The target was a peptidyl-prolyl cis-trans isomerase from Pseudomonadota, an enzyme that speeds rotation about the peptide bond preceding proline. Its site was an aromatic pocket bordered by loops and several arginines.

Target sequence: MTSKLQFQDLTIGTGKTAERGALITAHYTGYLPDGTVFDSSHHRGQPFEAVIGTGRVIKGWDVGVLGGEYAQKIGYQAQVENPANLIAMQVGGKRKLIVPSHLAYGERQIGKIPPNSDLTFEIELLDVKTRD

The starting design, a 77-residue minibinder: MKKVKMTRKEFKKLMKKLAEDFPVIYVTHMNMLKQNGVTKLNNADPEELGKAIDEMTDEELQKAIDLYFEYMEKLSQ

The two are predicted to dock like this:
Amino acid sequence: MTSKLQFQDLTIGTGKTAERGALITAHYTGYLPDGTVFDSSHHRGQPFEAVIGTGRVIKGWDVGVLGGEYAQKIGYQAQVENPANLIAMQVGGKRKLIVPSHLAYGERQIGKIPPNSDLTFEIELLDVKTRD
Amino acid sequence: MKKVKMTRKEFKKLMKKLAEDFPVIYVTHMNMLKQNGVTKLNNADPEELGKAIDEMTDEELQKAIDLYFEYMEKLSQ
């Protein structure tokens, strides 16, 4: 059990930086605490798309992709382990997130995910589209 | 595009299967519905989802169905 979002950059991306409100394209794999895969974009055979930083995805993704400066802006800095080291993801990056349940699905049971589950995600950022 | 017709029972079954197989997509879709004015489904766990679908007007239900298939079609491209 953890109370803060933890992260590990597996690959530092060199492409476009994710920003609040951007449409991101990503591959992901999600794991239960026992290591069982509960979801993967690879299993669908298609990347995942979502707008980031606007509540379309769980808070752990919004914070984990957009970084510690975003977390501070929305008042979540204390919810992140070492937030100064959590930089916004760039295209080509791969990041592991350990997401406490209150930043994931909380007390809800979603399919095979029990209530109050801390979840691990590996996220590979494939594309970022902004409106500028 | 073309509207997909389905019953409330069929839509409940579809959403339950989505939550089981692809929770990330399910939760993202639920949040998208909320942001598009389908607020009865907001953050409902799968058991609460059935009650929310039963309480929707026909217009709300069709909007939720349309948004689901538009989203899934985009993901398949």

The binder's second helix lay across the site, with Pro23 and Val24 among the target's Tyr28, Phe38, Asp39, Phe48 and Tyr105, while its fourth helix reached target Glu49. All structures and shifts in binding described here were predicted, not measured. Each step began from the best design so far, called the reference.

Step 1, L75Y, replaced a fourth-helix leucine that only grazed target Arg44 and Gln46 through Glu49. With this change, predicted affinity rose, and the variant became the reference. The tyrosine rested on target Phe48 and made backbone hydrogen bonds with Arg44 and Glu49, which probably outweighed packing lost at Arg108 and Ile110.

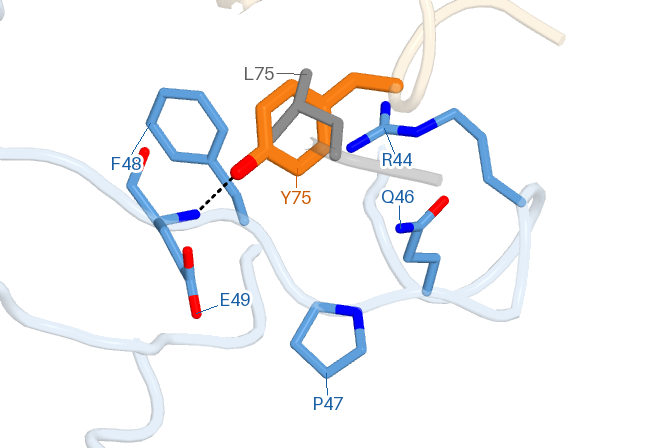
L75Y near target Arg44, Phe48 and Glu49, with the old binder overlaid on the new pose, the old side chain gray, the new orange and target residues blue. Only one of the repeated predictions is pictured each time, with dashes for its possible hydrogen bonds; only those that persist from model to model count as bonds in the text.

Step 2 combined F22W, at a loop residue touching target Arg44, with H29V, at a second-helix position without steady contact. Modelled engagement improved, and both were kept. The tryptophan reached target His43 as well as Arg44, plausibly through its broader ring, though neither change was tested alone.

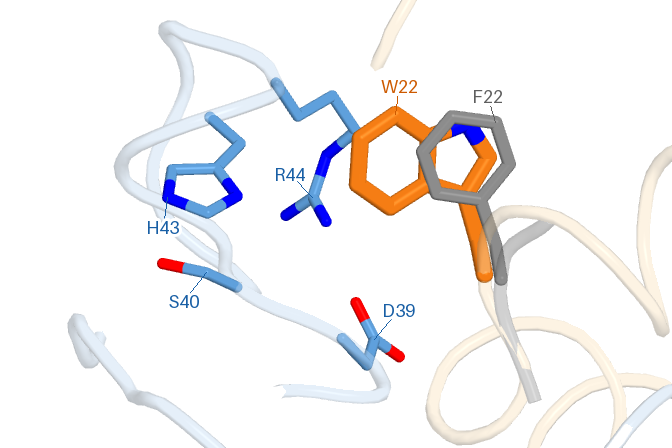
F22W beside target Asp39, His43 and Arg44.

Step 3 made I25E, Y26L and Y75H. Binder Ile25 had touched target Arg44 and Phe48, the first tyrosine Ile110, and the second Phe48 and Glu49. This binder was expected to bind less avidly than the reference. The glutamate formed a salt bridge with target Arg44, apparently too little to repay lost packing on Phe48 and Ile110 and lost hydrogen bonds to Glu49.

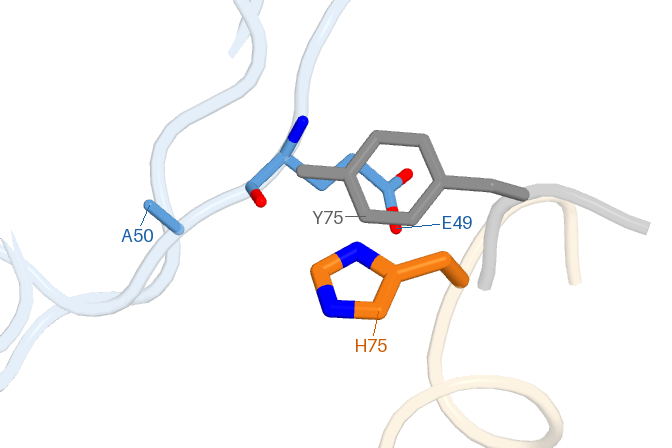
Y75H near target Glu49 and Ala50, with the old binder overlaid on the new pose.

Step 4 paired D21Q with N31T. The first-helix aspartate had skimmed target Phe38 and Asp39, while the second-helix asparagine hydrogen-bonded to the backbone of Gly55 and Arg56. The target was predicted to be held more weakly. Threonine still touched target Arg56 but made neither bond, probably lacking the amide's reach.

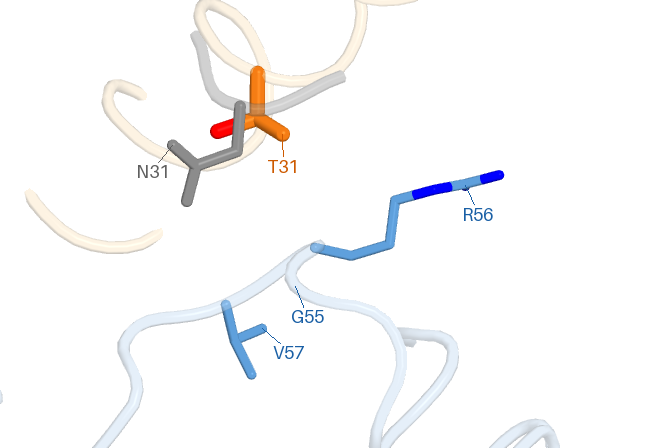
N31T beside target Gly55, Arg56 and Val57.

Step 5 made I25D, T28V, K74N and Y75S. The isoleucine and threonine had together covered target Arg44, Phe48 and Arg56, the lysine had paired with Glu49, and the tyrosine had met Phe48 and Glu49. Computed affinity fell. A salt bridge formed with target Arg44, but the one with Glu49 vanished along with the tyrosine's packing, suggesting another poor trade.

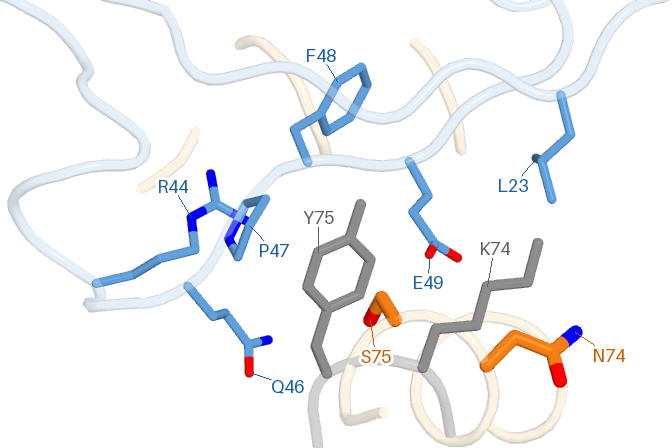
Y75S and K74N near target Gln46, Phe48 and Glu49.

Step 6 tried W22F, N31S and N42F, where the old residues had respectively touched target His43 and Arg44, bonded to Gly55 and Arg56, and brushed Arg108. Predicted engagement was reduced. Binder Phe22 missed target His43, and the serine made neither backbone bond; either loss could have contributed.

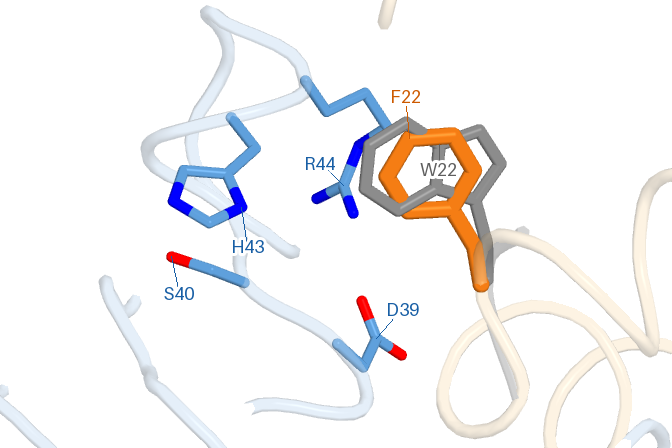
W22F beside target Asp39, His43 and Arg44.

Step 7, V24L, enlarged a valine lying against target Tyr28, Asp39 and Phe48. The variant was expected to bind about as avidly as the reference, which stayed. Leucine reached target Trp61 and added a backbone hydrogen bond with Tyr105, but binder Val27 lost target Ile110, perhaps cancelling the gain.

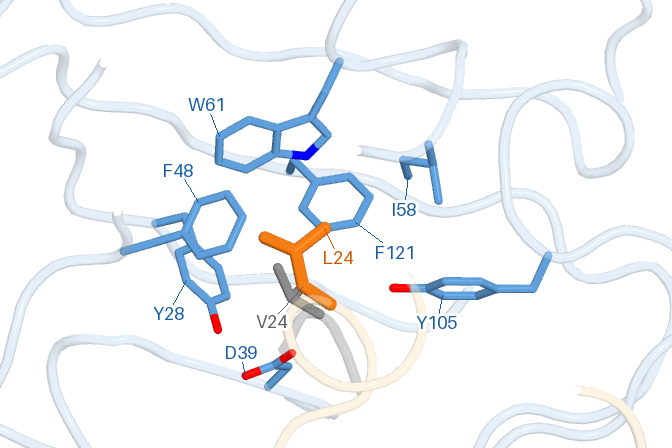
V24L among target Tyr28, Phe48, Trp61 and Tyr105.

Step 8 combined V24K in the pocket, N31F at the contact with target Gly55 and Arg56, and the loop changes N43S and A44G. Binder Asn43 had no steady partner, while Ala44 touched target Ile110. The predicted hold was far weaker, and the binder could not be placed reliably. Burying a charge among aromatic rings was a plausible cause, though not an isolated one.

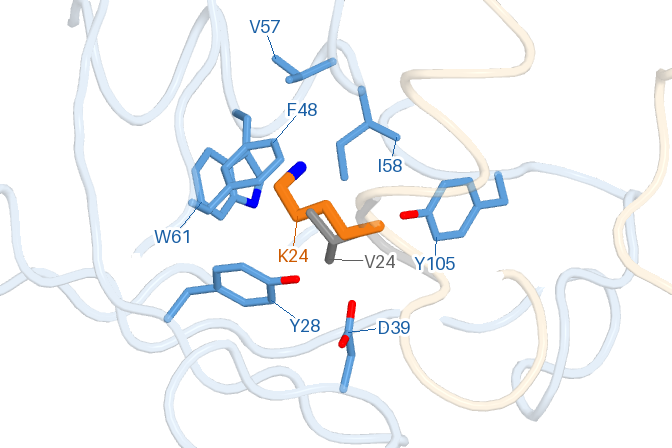
V24K with target Tyr28, Asp39, Phe48 and Trp61.

Step 9, K74L, replaced the fourth-helix lysine that formed a salt bridge with target Glu49. Predicted affinity held steady, and the reference remained. Leucine scarcely reached that glutamate, so the bridge seemed to be worth little, as is common where water competes for charges.

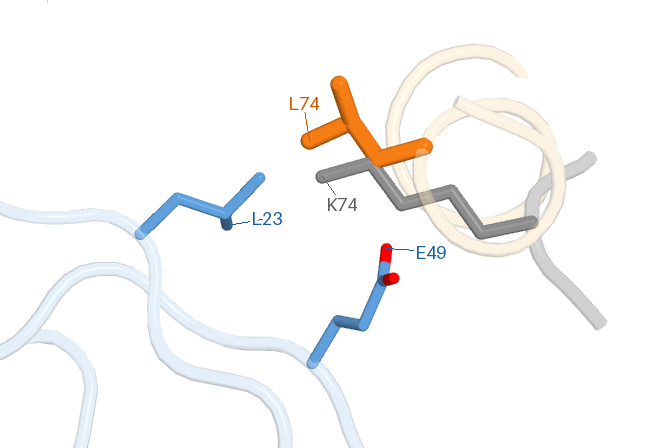
K74L near target Leu23 and Glu49.

Step 10, V27I, lengthened a second-helix valine resting on target Tyr105 and Ile110. Modelled engagement was comparable, and the change was not kept. Isoleucine had the same partners, so its extra carbon apparently added little.

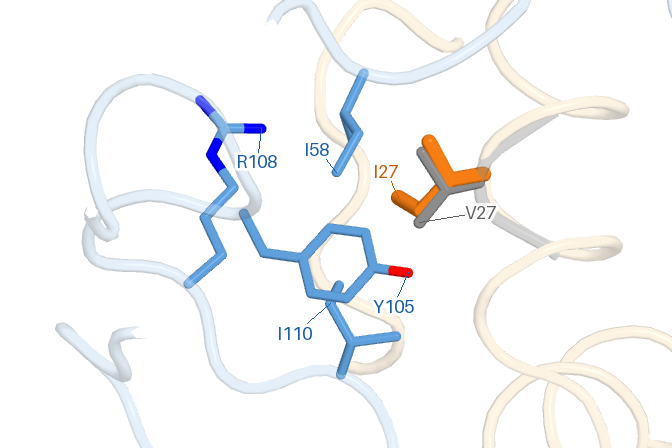
V27I among target Ile58, Tyr105 and Ile110.

Step 11, N42V, altered a loop residue in glancing contact with target Arg108. This binder was expected to bind about as well as the reference, which again stayed. Valine found no steady partner, consistent with a peripheral position.

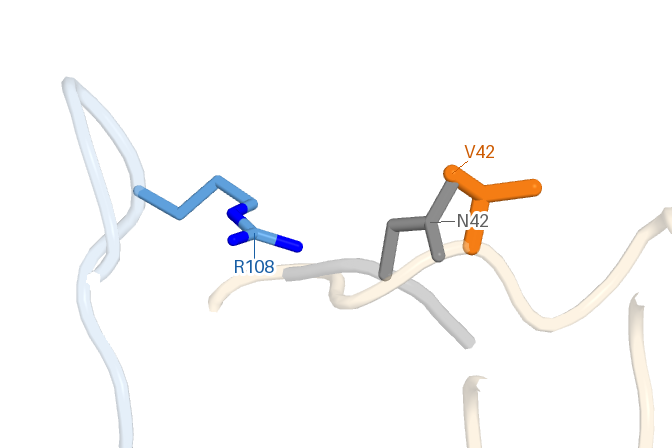
N42V near target Arg108.

Step 12 joined V27S and T28F. The valine had touched target Tyr105 and Ile110, the threonine Phe48 and Arg56. With these changes, the target was predicted to be held more loosely. Phenylalanine added target Ala50, while serine gave up Ile110. Lost nonpolar contact or the ring's bulk may have been responsible.

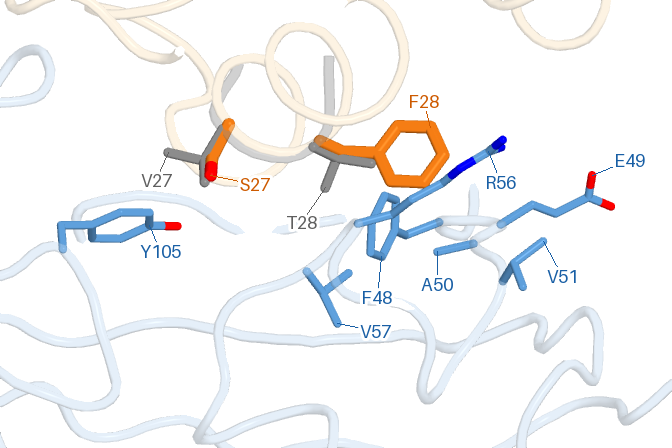
T28F and V27S near target Phe48, Ala50, Arg56 and Tyr105.

Step 13 made E20D, W22Y, V24M and N43S. The glutamate had grazed target Gly111 and Lys112, the tryptophan had covered His43 and Arg44, the valine had occupied the pocket, and the asparagine had been free. Computed affinity dropped. Methionine reached target Val57, Trp61 and Phe121, while tyrosine lost His43, so deeper pocket contact did not ensure a better design.

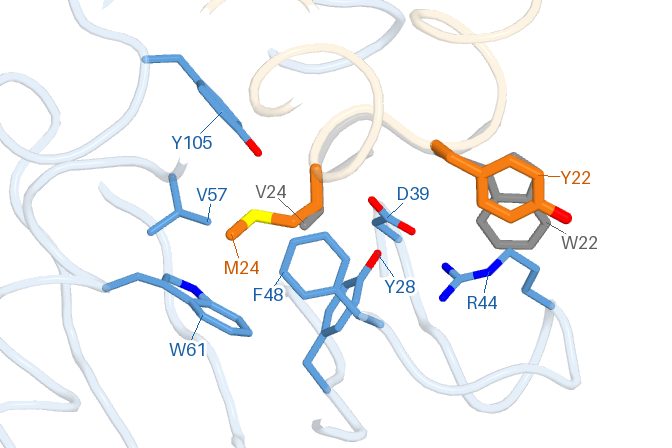
V24M and W22Y with target Tyr28, Arg44, Val57 and Trp61.

Step 14 brought together V27I, M32I and Y75L. The valine had met target Tyr105 and Ile110, the second-helix methionine Arg56, and the tyrosine Phe48 and Glu49. Predicted engagement improved, giving a new reference. The isoleucines lay against target Tyr105 and Arg56, and the leucine against Phe48 and Glu49, while binder Asn31 gained packing on target Gly55. Since V27I alone had been neutral and tyrosine had earlier beaten leucine, M32I or the combination may have mattered; the contacts did not settle which.

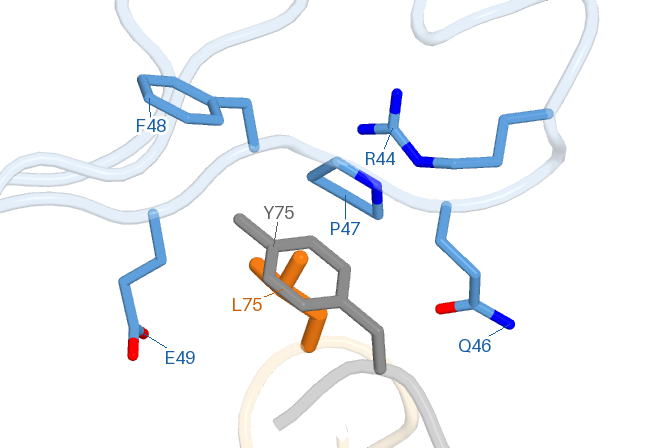
Y75L beside target Arg44, Phe48 and Glu49.

Step 15 made V24L, T39V, N43T and K74L. The valine sat against target Tyr28, Asp39 and Phe48, the loop threonine had no steady partner, and the asparagine and lysine now just brushed target Arg108 and Glu49, respectively. The variant was expected to bind more avidly and became the reference. Binder Leu24 reached target Trp61 and bonded through backbone with Tyr105, binder Leu74 lay on target Leu23 and Glu49, and binder Ile27 gained target Ile58. Each leucine had been neutral alone, so their value may have depended on their neighbours, although the loop changes could also have helped.

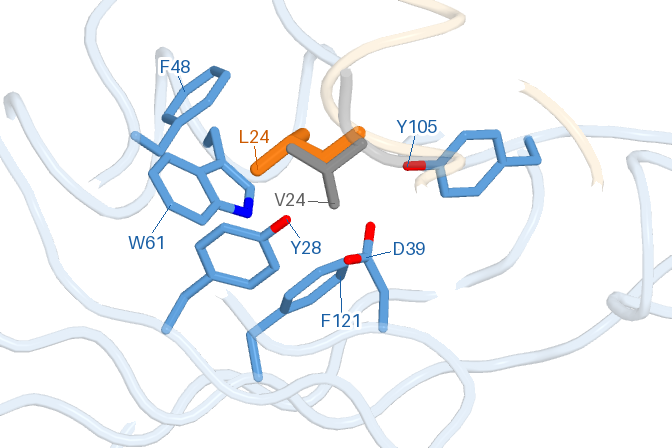
V24L among target Tyr28, Asp39, Trp61 and Tyr105.

Step 16, L24R with L74K, replaced the leucine touching target Tyr28, Phe48 and Trp61 and the one touching target Leu23 and Glu49. The target was predicted to be held far more weakly, and no trustworthy arrangement emerged. Lysine had been tolerated at binder position 74, so suspicion fell on arginine, whose charge would be costly to bury.

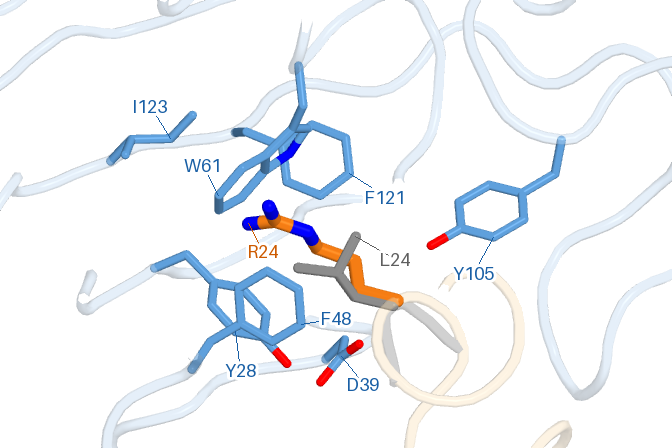
L24R, overlaid on the earlier design's pose, among target Tyr28, Phe48 and Trp61.

Step 17 paired W22F with I25Y. The tryptophan had lain on target His43 and Arg44, the isoleucine on Arg44 and Phe48. Predicted affinity declined. Both new rings kept those partners, and the tyrosine added target Tyr28, but binder Thr28 and Leu74 lost their packing. The bulkier tyrosine may have shifted how the binder sat.

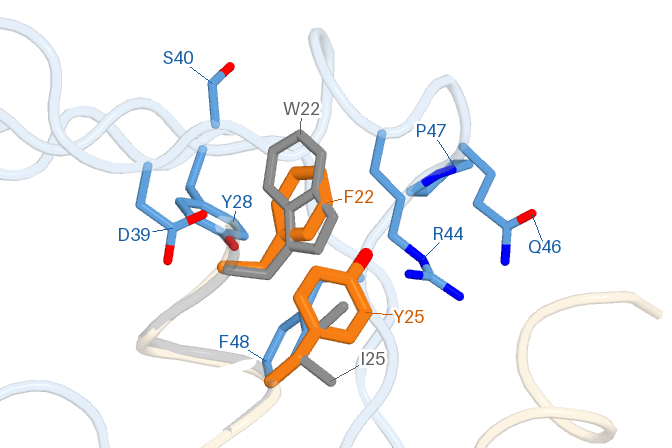
I25Y and W22F near target Tyr28, Arg44 and Phe48.

Step 18, D45E, lengthened a loop aspartate that lay against target Arg108 in a salt bridge. Modelled engagement was reduced. Glutamate kept the contact but lost the bridge, suggesting that the placement of the charge mattered.

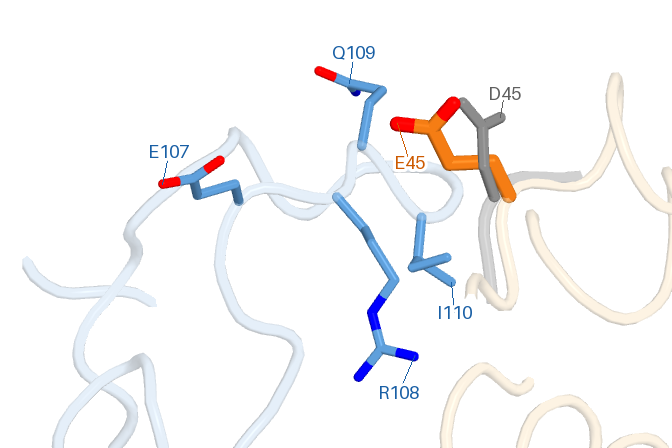
D45E beside target Arg108 and Ile110.

The best design came from step 15 and was predicted to bind far better than the start. It carried F22W, V24L, V27I, H29V, M32I, T39V, N43T and K74L.

Final sequence: MKKVKMTRKEFKKLMKKLAEDWPLIYITVMNILKQNGVVKLNTADPEELGKAIDEMTDEELQKAIDLYFEYMELLSQ

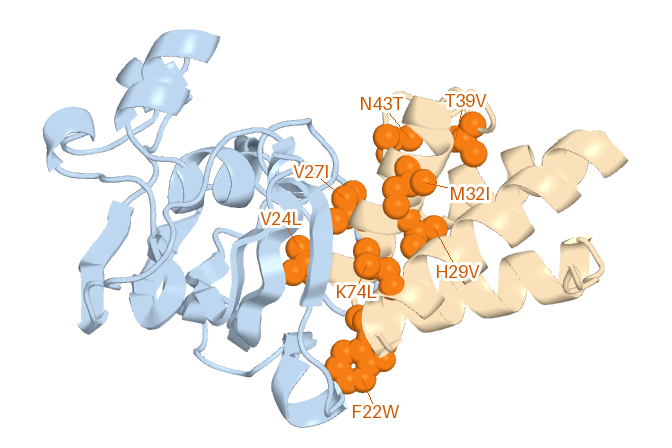
The final complex, with the target pale blue, the binder pale orange and side chains differing from the start as orange spheres.

The predictions favored a binder whose second helix brought nonpolar side chains to the aromatic pocket: Pro23 and Leu24 at the centre, flanked by Ile25 and Ile27, with Ile32 farther along on target Arg56. Around the rim they favored tryptophan at binder position 22 against target His43 and Arg44, asparagine at 31 for the backbone of target Gly55 and Arg56, and aspartate at 45 for target Arg108. On the fourth helix, leucines at 74 and 75 suited target Leu23, Phe48 and Glu49, though their worth depended on the rest of the design.

Above all, the predictions argued against a positive charge at binder position 24. Designs also fared worse with an acid or tyrosine at 25, a smaller ring at 22, a replacement for Asn31, serine at 27 beside phenylalanine at 28, or histidine or serine at 75. These warnings all came from combined changes, whereas the one against glutamate at 45 rested on a change made alone.